A lysine on one helix of the target, a nucleotidyltransferase from Flavobacteriales, sat where the two chains of an antibody Fv met, held by aromatic rings and hydrogen bonds. Every structure and outcome described here was a computed view of the interface, and none was measured in a laboratory.

Target sequence: MELDIRYKQRFANYTKALEQLKKALYYFEENAKNEKNDFLEIIGISVIKSFEFSFELAWNLMKDYATYQGITNVAGSRDAIREAFAMGLINEKNQMIWREMIISRNQSSHTYNQSTATDILKKIKEDYLFAFQDFEEKMKPLSQ

Starting Fv: VH: QVQLVQSGAEVKKPGSSVKVSCKASGYNFLGYQIHWVRQAPGQGLEWMGWIFLVLGSTQYNEKFKGRVTITADKSTSTAYMELSSLRSEDTAVYYCARGWSGFDYWGQGTTVTVSS VL: DIQMTQSPSSLSASVGDRVTITCKASQNIRRYLAWYQQKPGKAPKSLISSASTLQSGVPSRFSGSGSGTDFTLTISSLQPEDFATYFCQQSYSTPYTFGQGTKVEIK

Predicted complex (target, then binder):
Amino acid sequence: MELDIRYKQRFANYTKALEQLKKALYYFEENAKNEKNDFLEIIGISVIKSFEFSFELAWNLMKDYATYQGITNVAGSRDAIREAFAMGLINEKNQMIWREMIISRNQSSHTYNQSTATDILKKIKEDYLFAFQDFEEKMKPLSQ
Amino acid sequence: QVQLVQSGAEVKKPGSSVKVSCKASGYNFLGYQIHWVRQAPGQGLEWMGWIFLVLGSTQYNEKFKGRVTITADKSTSTAYMELSSLRSEDTAVYYCARGWSGFDYWGQGTTVTVSS
Amino acid sequence: DIQMTQSPSSLSASVGDRVTITCKASQNIRRYLAWYQQKPGKAPKSLISSASTLQSGVPSRFSGSGSGTDFTLTISSLQPEDFATYFCQQSYSTPYTFGQGTKVEIK
């Protein structure tokens, strides 16, 4: 069994993180349609946290795969995303989105700024989830 | 179903303030941003700011920062925009609008006339 | 601030005409572009969101296309009720900004 290979184990965790992000976003959108407002505030925060977790797993997955391919000196998310793009793991249409996610992740972690979090929530719905899913599809055959 | 109903027209003197209300119905008031947009006579549309209650957040156009306050009352599903230190160039129709990536529902507009 | 420039500023057309209005953003806004219709004395009405998504209740003769910086609103066969002013608007970054408008008039 190849579950001992670091990037393959990371991919399994990434898939689970994406399932949580999709679920949180689904519940947020469904509850926004109804006038009852139970738990909507908590669900909104959960979407942000699930994005943060998914992003961290994504770039570490890129780093682990790059290491498995013999690429060294991947220091952080910017390097990992650059290498993932060079290896064809990120579609050209998504390259700008992945670079923006670096900024959004840094903003969400340094200070909780409610207006910044609102902008991120919109972009998770419109762009970021799809970028994560496209990357998942690229990694799936490489992870068996 | 989704409806935004604004308060009535206002006539104000320079230097005073105006507070416009926007009552929402037909959806979860917390789940969408409420934006404020104004339109001077014969002019285009100008975004003033938004409020989003799930995260307790607001954001303002820098042009109006310091004069505009956007608030909301969850219990009445009502948003408010207050513009202070009014000038004649603030004469406009003021709209509230709901949305995320576009403003899918708009209030009927509130005419604010500032004259001395 | 992201500037939104519409072309043309006005046009005259007849019922049945195909009408094309363009909107250019001063920087890449991906697909964060909406189109609105406004008639005199009335609030704007949403037509298109996310560059190409037709809003509920909007006739299929309206369509939107584009991404990045160049966007188009098309009315395939102009109807009497379509004589109005049309605005584009970006929601990529604050302050959100509108184009200056395109007035579509009866020829």
């Amino acid at each position: 069994m190849e579950l001992d290979i670091r990037y393959k184990q990371r991919f399994a965790n990434y898939t689970k993180a994406l399932e949580q992000l999709k679920k949180a976003l689904y519940y947020f959108e469904e509850n926004a349609k109804n006038e009852k407002n139970d738990f909507l505030e908590i669900i909104g925060i959960s979407v942000i946290k699930s994005f943060e977790f998914s992003f961290e797993l994504a770039w570490n997955l890129m780093k682990d795969y790059a290491t498995y391919q013999g690429i060294t000196n991947v220091a952080g998310s910017r390097d990992a995303i650059r290498e993932a793009f060079a290896m064809g793991l990120i579609n050209e249409k998504n390259q700008m989105i992945w670079r923006e996610m670096i900024i959004s992740r840094n903003q969400s972690s340094h200070t909780y700024n409610q207006s910044t979090a609102t902008d991120i929530l919109k972009k998770i719905k419109e762009d970021y989830l799809f970028a994560f899913q496209d990357f998942e599809e690229k990694m799936k055959p490489l992870s068996q | 179903q989704v409806q935004l109903v604004q308060s009535g027209a206002e006539v104000k003197k320079p230097g005073s303030s105006v507070k416009v209300s926007c009552k929402a119905s037909g959806y979860n008031f917390l789940g969408y941003q409420i934006h404020w947009v104004r339109q001077a006579p014969g002019q285009g549309l100008e975004w003033m700011g938004w409020i989003f209650l799930v995260l307790g957040s607001t954001q303002y156009n820098e042009k109006f920062k310091g004069r505009v306050t956007i608030t909301a009352d969850k219990s009445t599903s009502t948003a408010y925009m207050e513009l202070s230190s009014l000038r004649s160039e603030d004469t406009a129709v003021y709209y509230c609008a709901r949305g995320w990536s576009g403003f899918d529902y708009w209030g009927q507009g509130t005419t604010v006339t500032v004259s001395s | 601030d992201i500037q939104m420039t519409q072309s043309p500023s006005s046009l005259s057309a007849s019922v049945g005409d195909r009408v094309t209005i363009t909107c250019k953003a001063s920087q890449n806004i991906r697909r964060y572009l909406a189109w609105y219709q406004q008639k005199p004395g009335k609030a704007p009405k949403s037509l298109i969101s996310s560059a190409s998504t037709l809003q509920s209740g909007v006739p299929s003769r309206f369509s939107g296309s584009g991404s990045g910086t160049d966007f188009t609103l098309t009315i395939s066969s102009l109807q009497p009720e379509d004589f109005a002013t049309y605005f584009c608007q970006q929601s990529y970054s604050t302050p959100y900004t509108f184009g200056q408008g395109t007035k579509v008039e009866i020829k």

Numbering is sequential along each chain; antibody residues are marked heavy or light, and all others belong to the target. The lysine was Lys122. On one side of it, the heavy chain covered Phe28, Leu40, Thr118 and Leu121 and reached the loop around Asn34. On the other, the light chain faced the acidic Glu100, Glu126 and Asp127. Each candidate was made from, and compared with, the best design so far, called the parent sequence.

The first candidate combined heavy N28T with heavy F52Y, and predicted affinity fell sharply. Heavy Asn28 in CDR-H1 had hydrogen-bonded to the backbone of Asn31 and Asn34, while heavy Phe52 in CDR-H2 had rested against Thr118 and Leu121. No reliable binding geometry emerged. Threonine may have lacked the reach of the amide, or the added tyrosine hydroxyl may have been costly to bury.

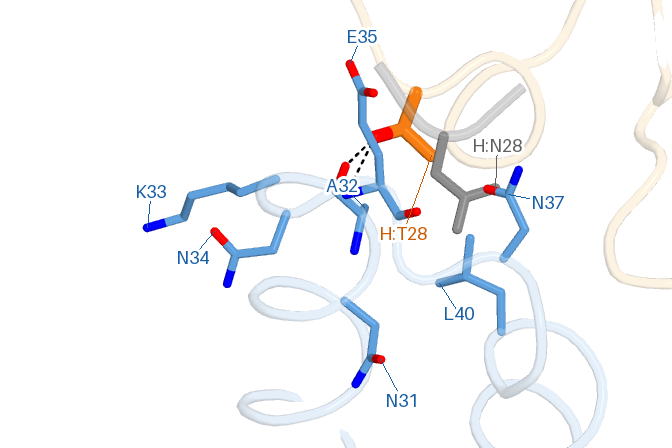
Heavy N28T is shown near Asn31, Ala32 and Asn34, with the old side chain gray, the new one orange and target residues blue. In every panel, a dashed line is a polar contact in that particular model; the discussion ignores those that don't recur across predictions.

Heavy L30T with light S50N scored far below the parent sequence. Heavy Leu30 had only grazed Asn37 and Leu40, and light Ser50 in CDR-L2 had hydrogen-bonded to Glu126. Asparagine can also donate such a bond, though from a different distance. The complex was too uncertain to interpret, and the modest old contacts did not explain so large a loss.

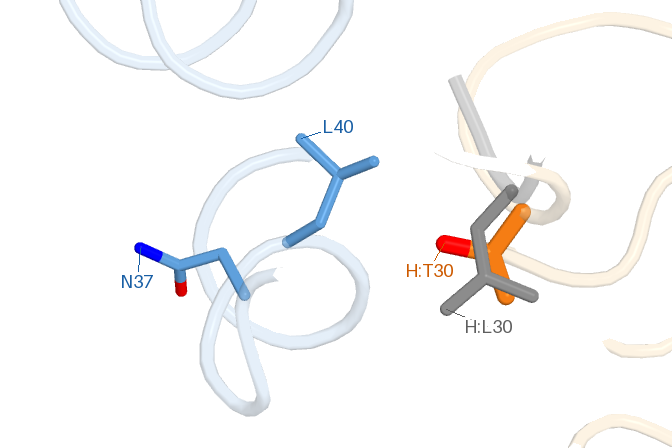
Heavy L30T is shown beside Asn37 and Leu40.

Two CDR-H2 edits, heavy F52I and heavy Q59T, were computed to be strongly unfavorable together. The ring of heavy Phe52 had covered Thr118 and Leu121, and heavy Gln59 had reached Ser115. Shorter, branched side chains may have left this helix poorly covered, although their positions could not be modelled with confidence.

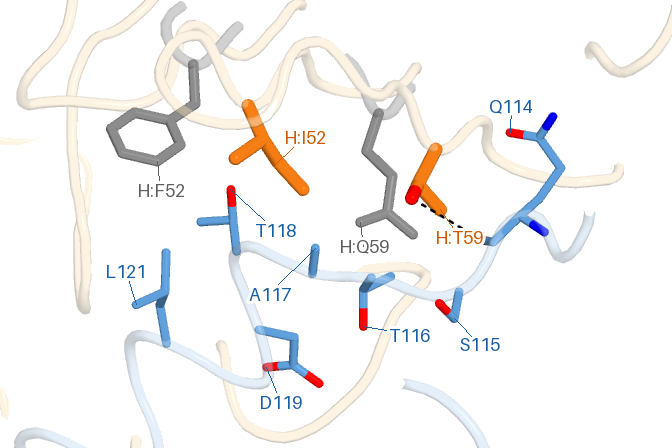
Heavy F52I and Q59T are shown with Ser115, Thr118, Leu121 and neighboring residues.

With heavy W100V and light S91W, predicted affinity decreased greatly. Heavy Trp100 in CDR-H3 had spanned Phe28, Thr118, Leu121 and Lys122, and the backbone of light Ser91 in CDR-L3 had hydrogen-bonded to that same lysine. The Fv had no convincing placement afterward. Moving the bulky ring between chains could have opened a gap on one side of Lys122 or crowded the other.

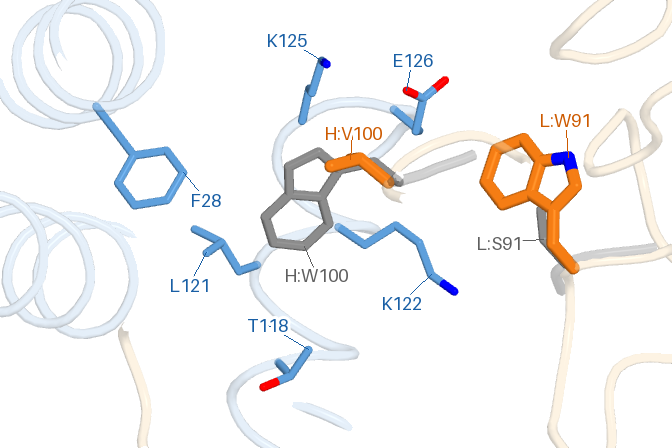
Heavy W100V and light S91W appear with Phe28, Thr118, Leu121 and Lys122.

The pairing of heavy N28L and heavy Q33N was expected to reduce affinity severely. Leucine resembles asparagine in shape but cannot make the side-chain hydrogen bonds that heavy Asn28 had made to the target backbone. Shortening heavy Gln33 may also have drawn it away from Thr118. Neither explanation could be checked, since the predicted arrangement was unreliable.

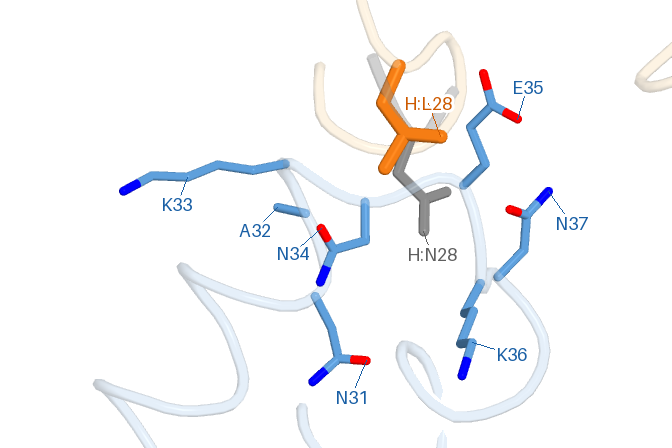
Heavy N28L is shown along the target segment from Asn31 to Asn37.

Heavy N28Y together with heavy S57D scored far below the parent sequence. The first edit put a large ring in place of the amide beside the Asn34 loop. The second put a charge at heavy Ser57, which had nestled against Gln114 and Ser115 and hydrogen-bonded to Thr118. Stripping water from a carboxylate there could have been costly, but no trustworthy complex was obtained.

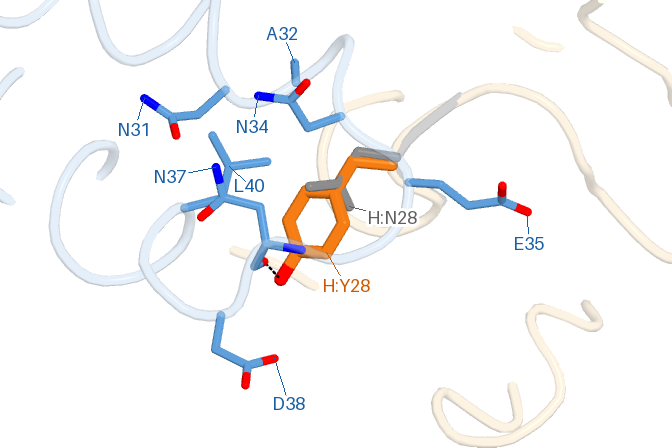
Heavy N28Y is shown near Asn31, Ala32, Asn34 and Leu40.

For heavy G26A with light R30K, predicted affinity fell steeply. Heavy Gly26 had made a backbone hydrogen bond to Glu35. Light Arg30 in CDR-L1 had lain against Met96 and Ile97 while forming salt bridges to Glu100 and Asp127. The new contacts could not be resolved. Alanine may have restricted the loop backbone, or lysine may have bridged the acids less well than arginine's broad guanidinium group.

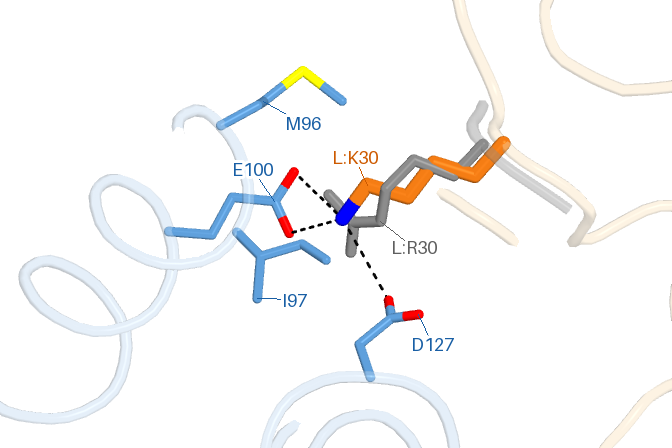
Light R30K is shown with Met96, Ile97, Glu100 and Asp127.

Heavy N28Y returned alongside heavy V54A, and the pair was computed to be unfavorable. Heavy Tyr28 lay against Ala32, Lys33 and Glu35 and hydrogen-bonded to the backbone of Asn37, but the earlier bonds to Asn31, Ala32 and Asn34 disappeared, as did the one between heavy Gly26 and Glu35. Heavy Ala54 kept Leu40 but lost the valine's contacts with Phe28 and Glu41. Nearby packing against Thr118 and Leu121 also thinned, suggesting a looser fit for the heavy chain.

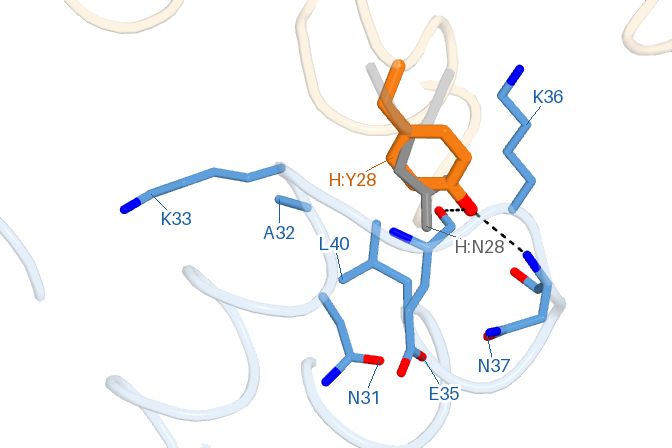
Heavy N28Y appears beside Ala32, Lys33, Glu35 and Asn37.

Heavy S57L with light S91D left predicted affinity about unchanged. Heavy Leu57 gave up the serine's contacts with Gln114, Ser115 and Thr118 and met Tyr112 instead. Light Asp91 kept the backbone hydrogen bond to Lys122 and added a salt bridge to it, while light Arg31 engaged Glu126 and Asp127. These gains may have offset the heavy chain's lost packing along the helix. The starting design remained the parent sequence.

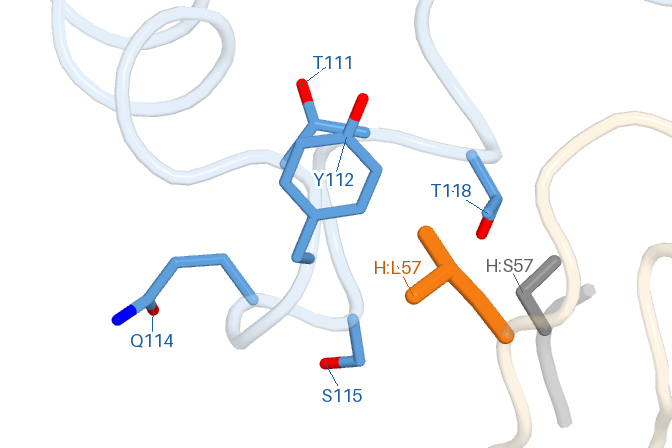
Heavy S57L is shown with Tyr112, Gln114, Ser115 and Thr118.

Light Y32D and light Y92G together were expected to reduce affinity greatly. Light Tyr32 had covered Lys122, Lys123, Glu126 and Asp127, hydrogen-bonding to the last, and light Tyr92 had bonded to Glu100 and Lys123. No dependable complex was predicted. Losing both rings while placing a negative charge beside the target's acids was a plausible cause.

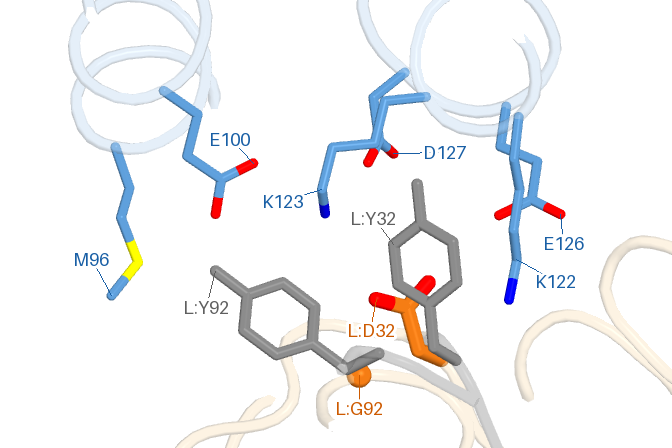
Light Y32D and Y92G are shown with Glu100, Lys122, Lys123, Glu126 and Asp127.

With heavy L55F and heavy W100L, predicted affinity rose. Heavy Leu55 in CDR-H2 had touched Ala117 and Thr118 and made a backbone hydrogen bond to Gln114. Phenylalanine kept these contacts and extended to Gly44, Ile45, Ile48 and Leu121, a nonpolar patch between helices where the glycine leaves room for a ring. Heavy Leu100 merely brushed Lys122, giving up the tryptophan's broad coverage. The contacts pointed to the phenylalanine as the source of the gain, though it was not tested alone. Both edits entered the parent sequence.

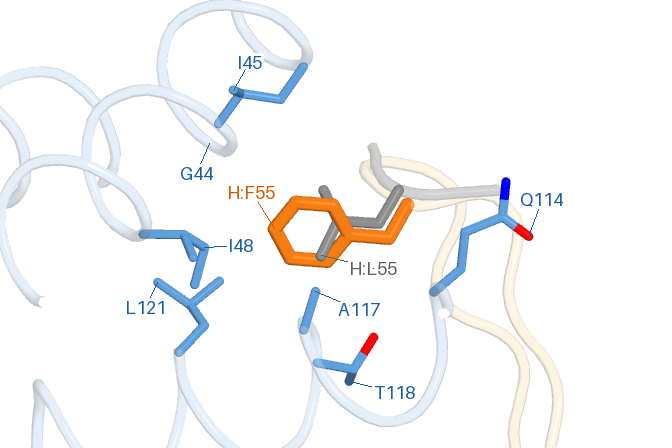
Heavy L55F is shown among Gly44, Ile45, Ile48, Ala117, Thr118 and Leu121.

Heavy G31H with heavy L100Y scored far below this new parent sequence. Heavy Gly31 had sat just within reach of Phe28, Ala32 and Leu40, where a histidine might not have fitted. Tyrosine brought a ring and a hydroxyl to heavy position 100, near Lys122. Tryptophan had fitted there earlier, so bulk alone seemed a weak explanation for that site, but the candidate could not be placed reliably.

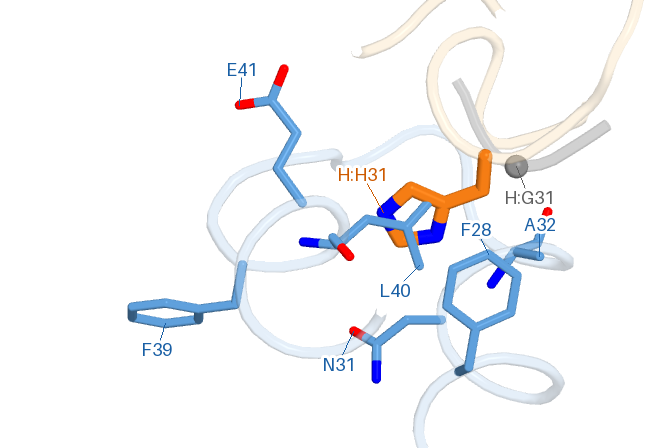
Heavy G31H, laid onto the earlier design's pose, is shown near Phe28, Ala32 and Leu40.

The combination of heavy Q33P and heavy S101T was computed to be favorable. Heavy Pro33 retained little of the glutamine's contact with Thr118. In CDR-H3, heavy Thr101 lost the serine's hydrogen bond to Glu126 but packed against both Glu126 and Lys122. Heavy Leu100 now settled onto Leu121 and Lys122, and heavy Val54 regained a contact with Glu41. The added methyl group or the proline's stiffer backbone may have seated the loops better. Both edits were carried forward.

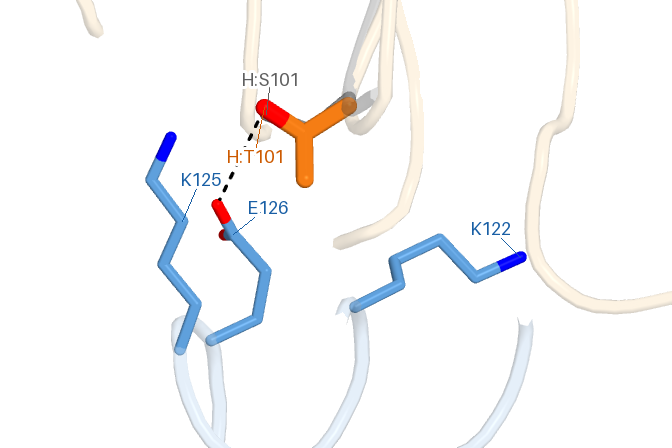
Heavy S101T is shown beside Lys122, Lys125 and Glu126.

Heavy F55L and heavy T101S restored two starting residues, and predicted affinity decreased sharply. Heavy Leu55 held Ala117 and Leu121 but lost Gly44, Ile48 and Thr118. Heavy Ser101 recovered its hydrogen bond to Glu126 at the expense of the threonine's packing. New light-chain contacts with Asp119 and Lys123 did not compensate. The result supported the value of heavy Phe55, heavy Thr101 or both, and the parent sequence kept them.

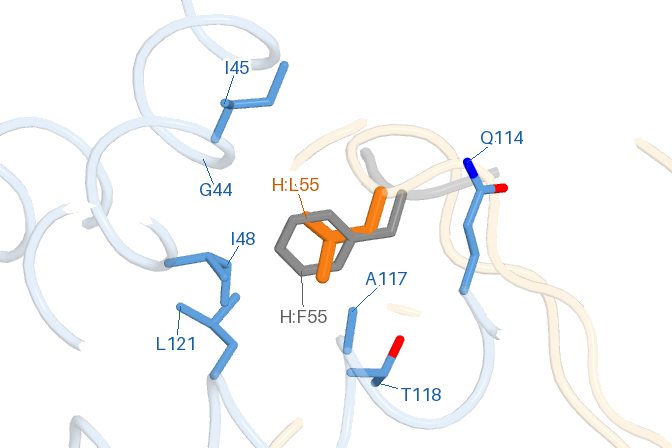
Heavy F55L is shown with Gly44, Ile48, Ala117, Thr118 and Leu121.

Heavy Y32I with heavy L100M was expected to reduce affinity. Heavy Tyr32 in CDR-H1 had leaned on the target's Ala32, whereas isoleucine found no lasting contact. Heavy Met100 touched Leu121 and Lys122 just as leucine had. The cost may have come from the missing ring or from having to order a more flexible methionine.

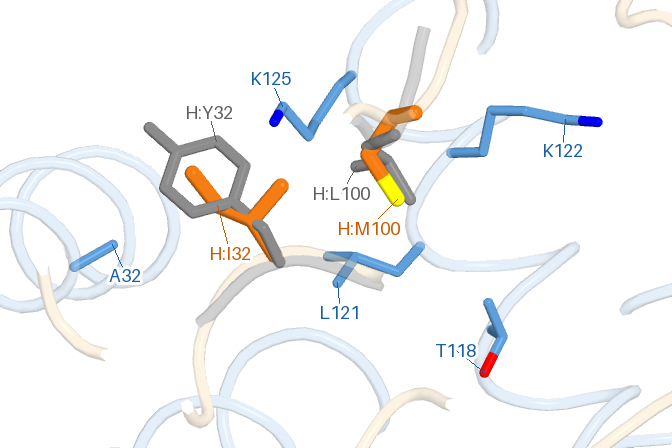
Heavy L100M and Y32I appear with Ala32, Thr118, Leu121 and Lys122.

Heavy L100Q with light R30N scored below the parent sequence. Heavy Gln100 stayed against Lys122 and hydrogen-bonded to the backbone of Thr118, but lost the nonpolar contact with Leu121. Light Asn30, short and neutral, hardly reached Ile97, Glu100 or Asp127 and could not replace the arginine's salt bridges. Either loss could have accounted for the decline.

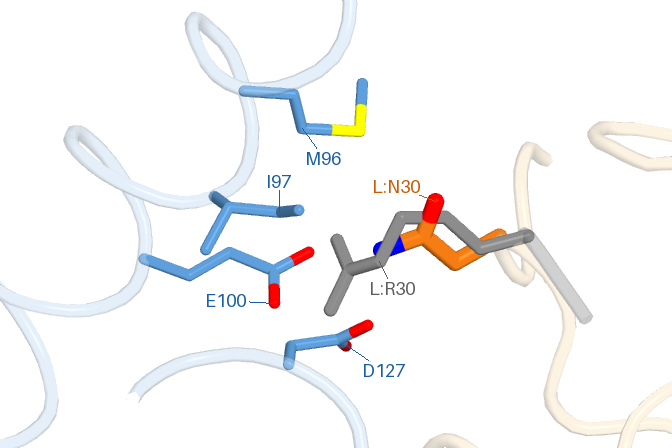
Light R30N is shown near Met96, Ile97, Glu100 and Asp127.

The best design overall carried heavy Q33P, L55F, W100L and S101T with an unchanged light chain, and its predicted affinity was far above that of the start.

Final Fv: VH: QVQLVQSGAEVKKPGSSVKVSCKASGYNFLGYPIHWVRQAPGQGLEWMGWIFLVFGSTQYNEKFKGRVTITADKSTSTAYMELSSLRSEDTAVYYCARGLTGFDYWGQGTTVTVSS VL: DIQMTQSPSSLSASVGDRVTITCKASQNIRRYLAWYQQKPGKAPKSLISSASTLQSGVPSRFSGSGSGTDFTLTISSLQPEDFATYFCQQSYSTPYTFGQGTKVEIK

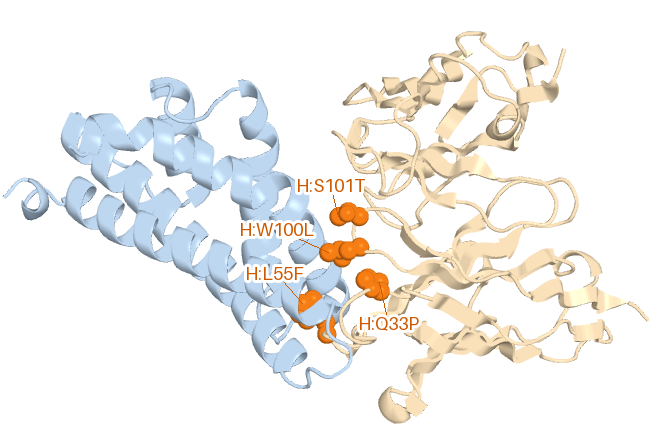
The whole final complex is shown with the target pale blue, the binder pale orange and the side chains that differ from the start as orange spheres.

On the heavy chain, the predictions favored close nonpolar packing against the target's helices. Heavy Phe55 reached the patch formed by Gly44, Ile48, Ala117 and Leu121, alongside heavy Trp50, Phe52 and Val54. With heavy Pro33 present, heavy Leu100 and Thr101 covered Leu121, Lys122 and Glu126 without a large ring. Small residues able to hydrogen-bond suited the edges: heavy Gly26 and Asn28 at the target loop, and heavy Ser57 at Thr118. On the light chain, the favored design met the acidic patch with a long positive side chain, light Arg30, and with the hydroxyls of light Tyr32, Ser50 and Tyr92, while light Ser91 and Tyr96 held Lys122.

Because edits always came in pairs, these preferences for single positions remained inferences. Within that limit, the predictions disfavored replacing heavy Asn28 or Phe52, enlarging heavy Gly26 or Gly31, shrinking heavy Val54 or Phe55, and removing the light-chain arginine and tyrosines that faced Glu100 and Asp127.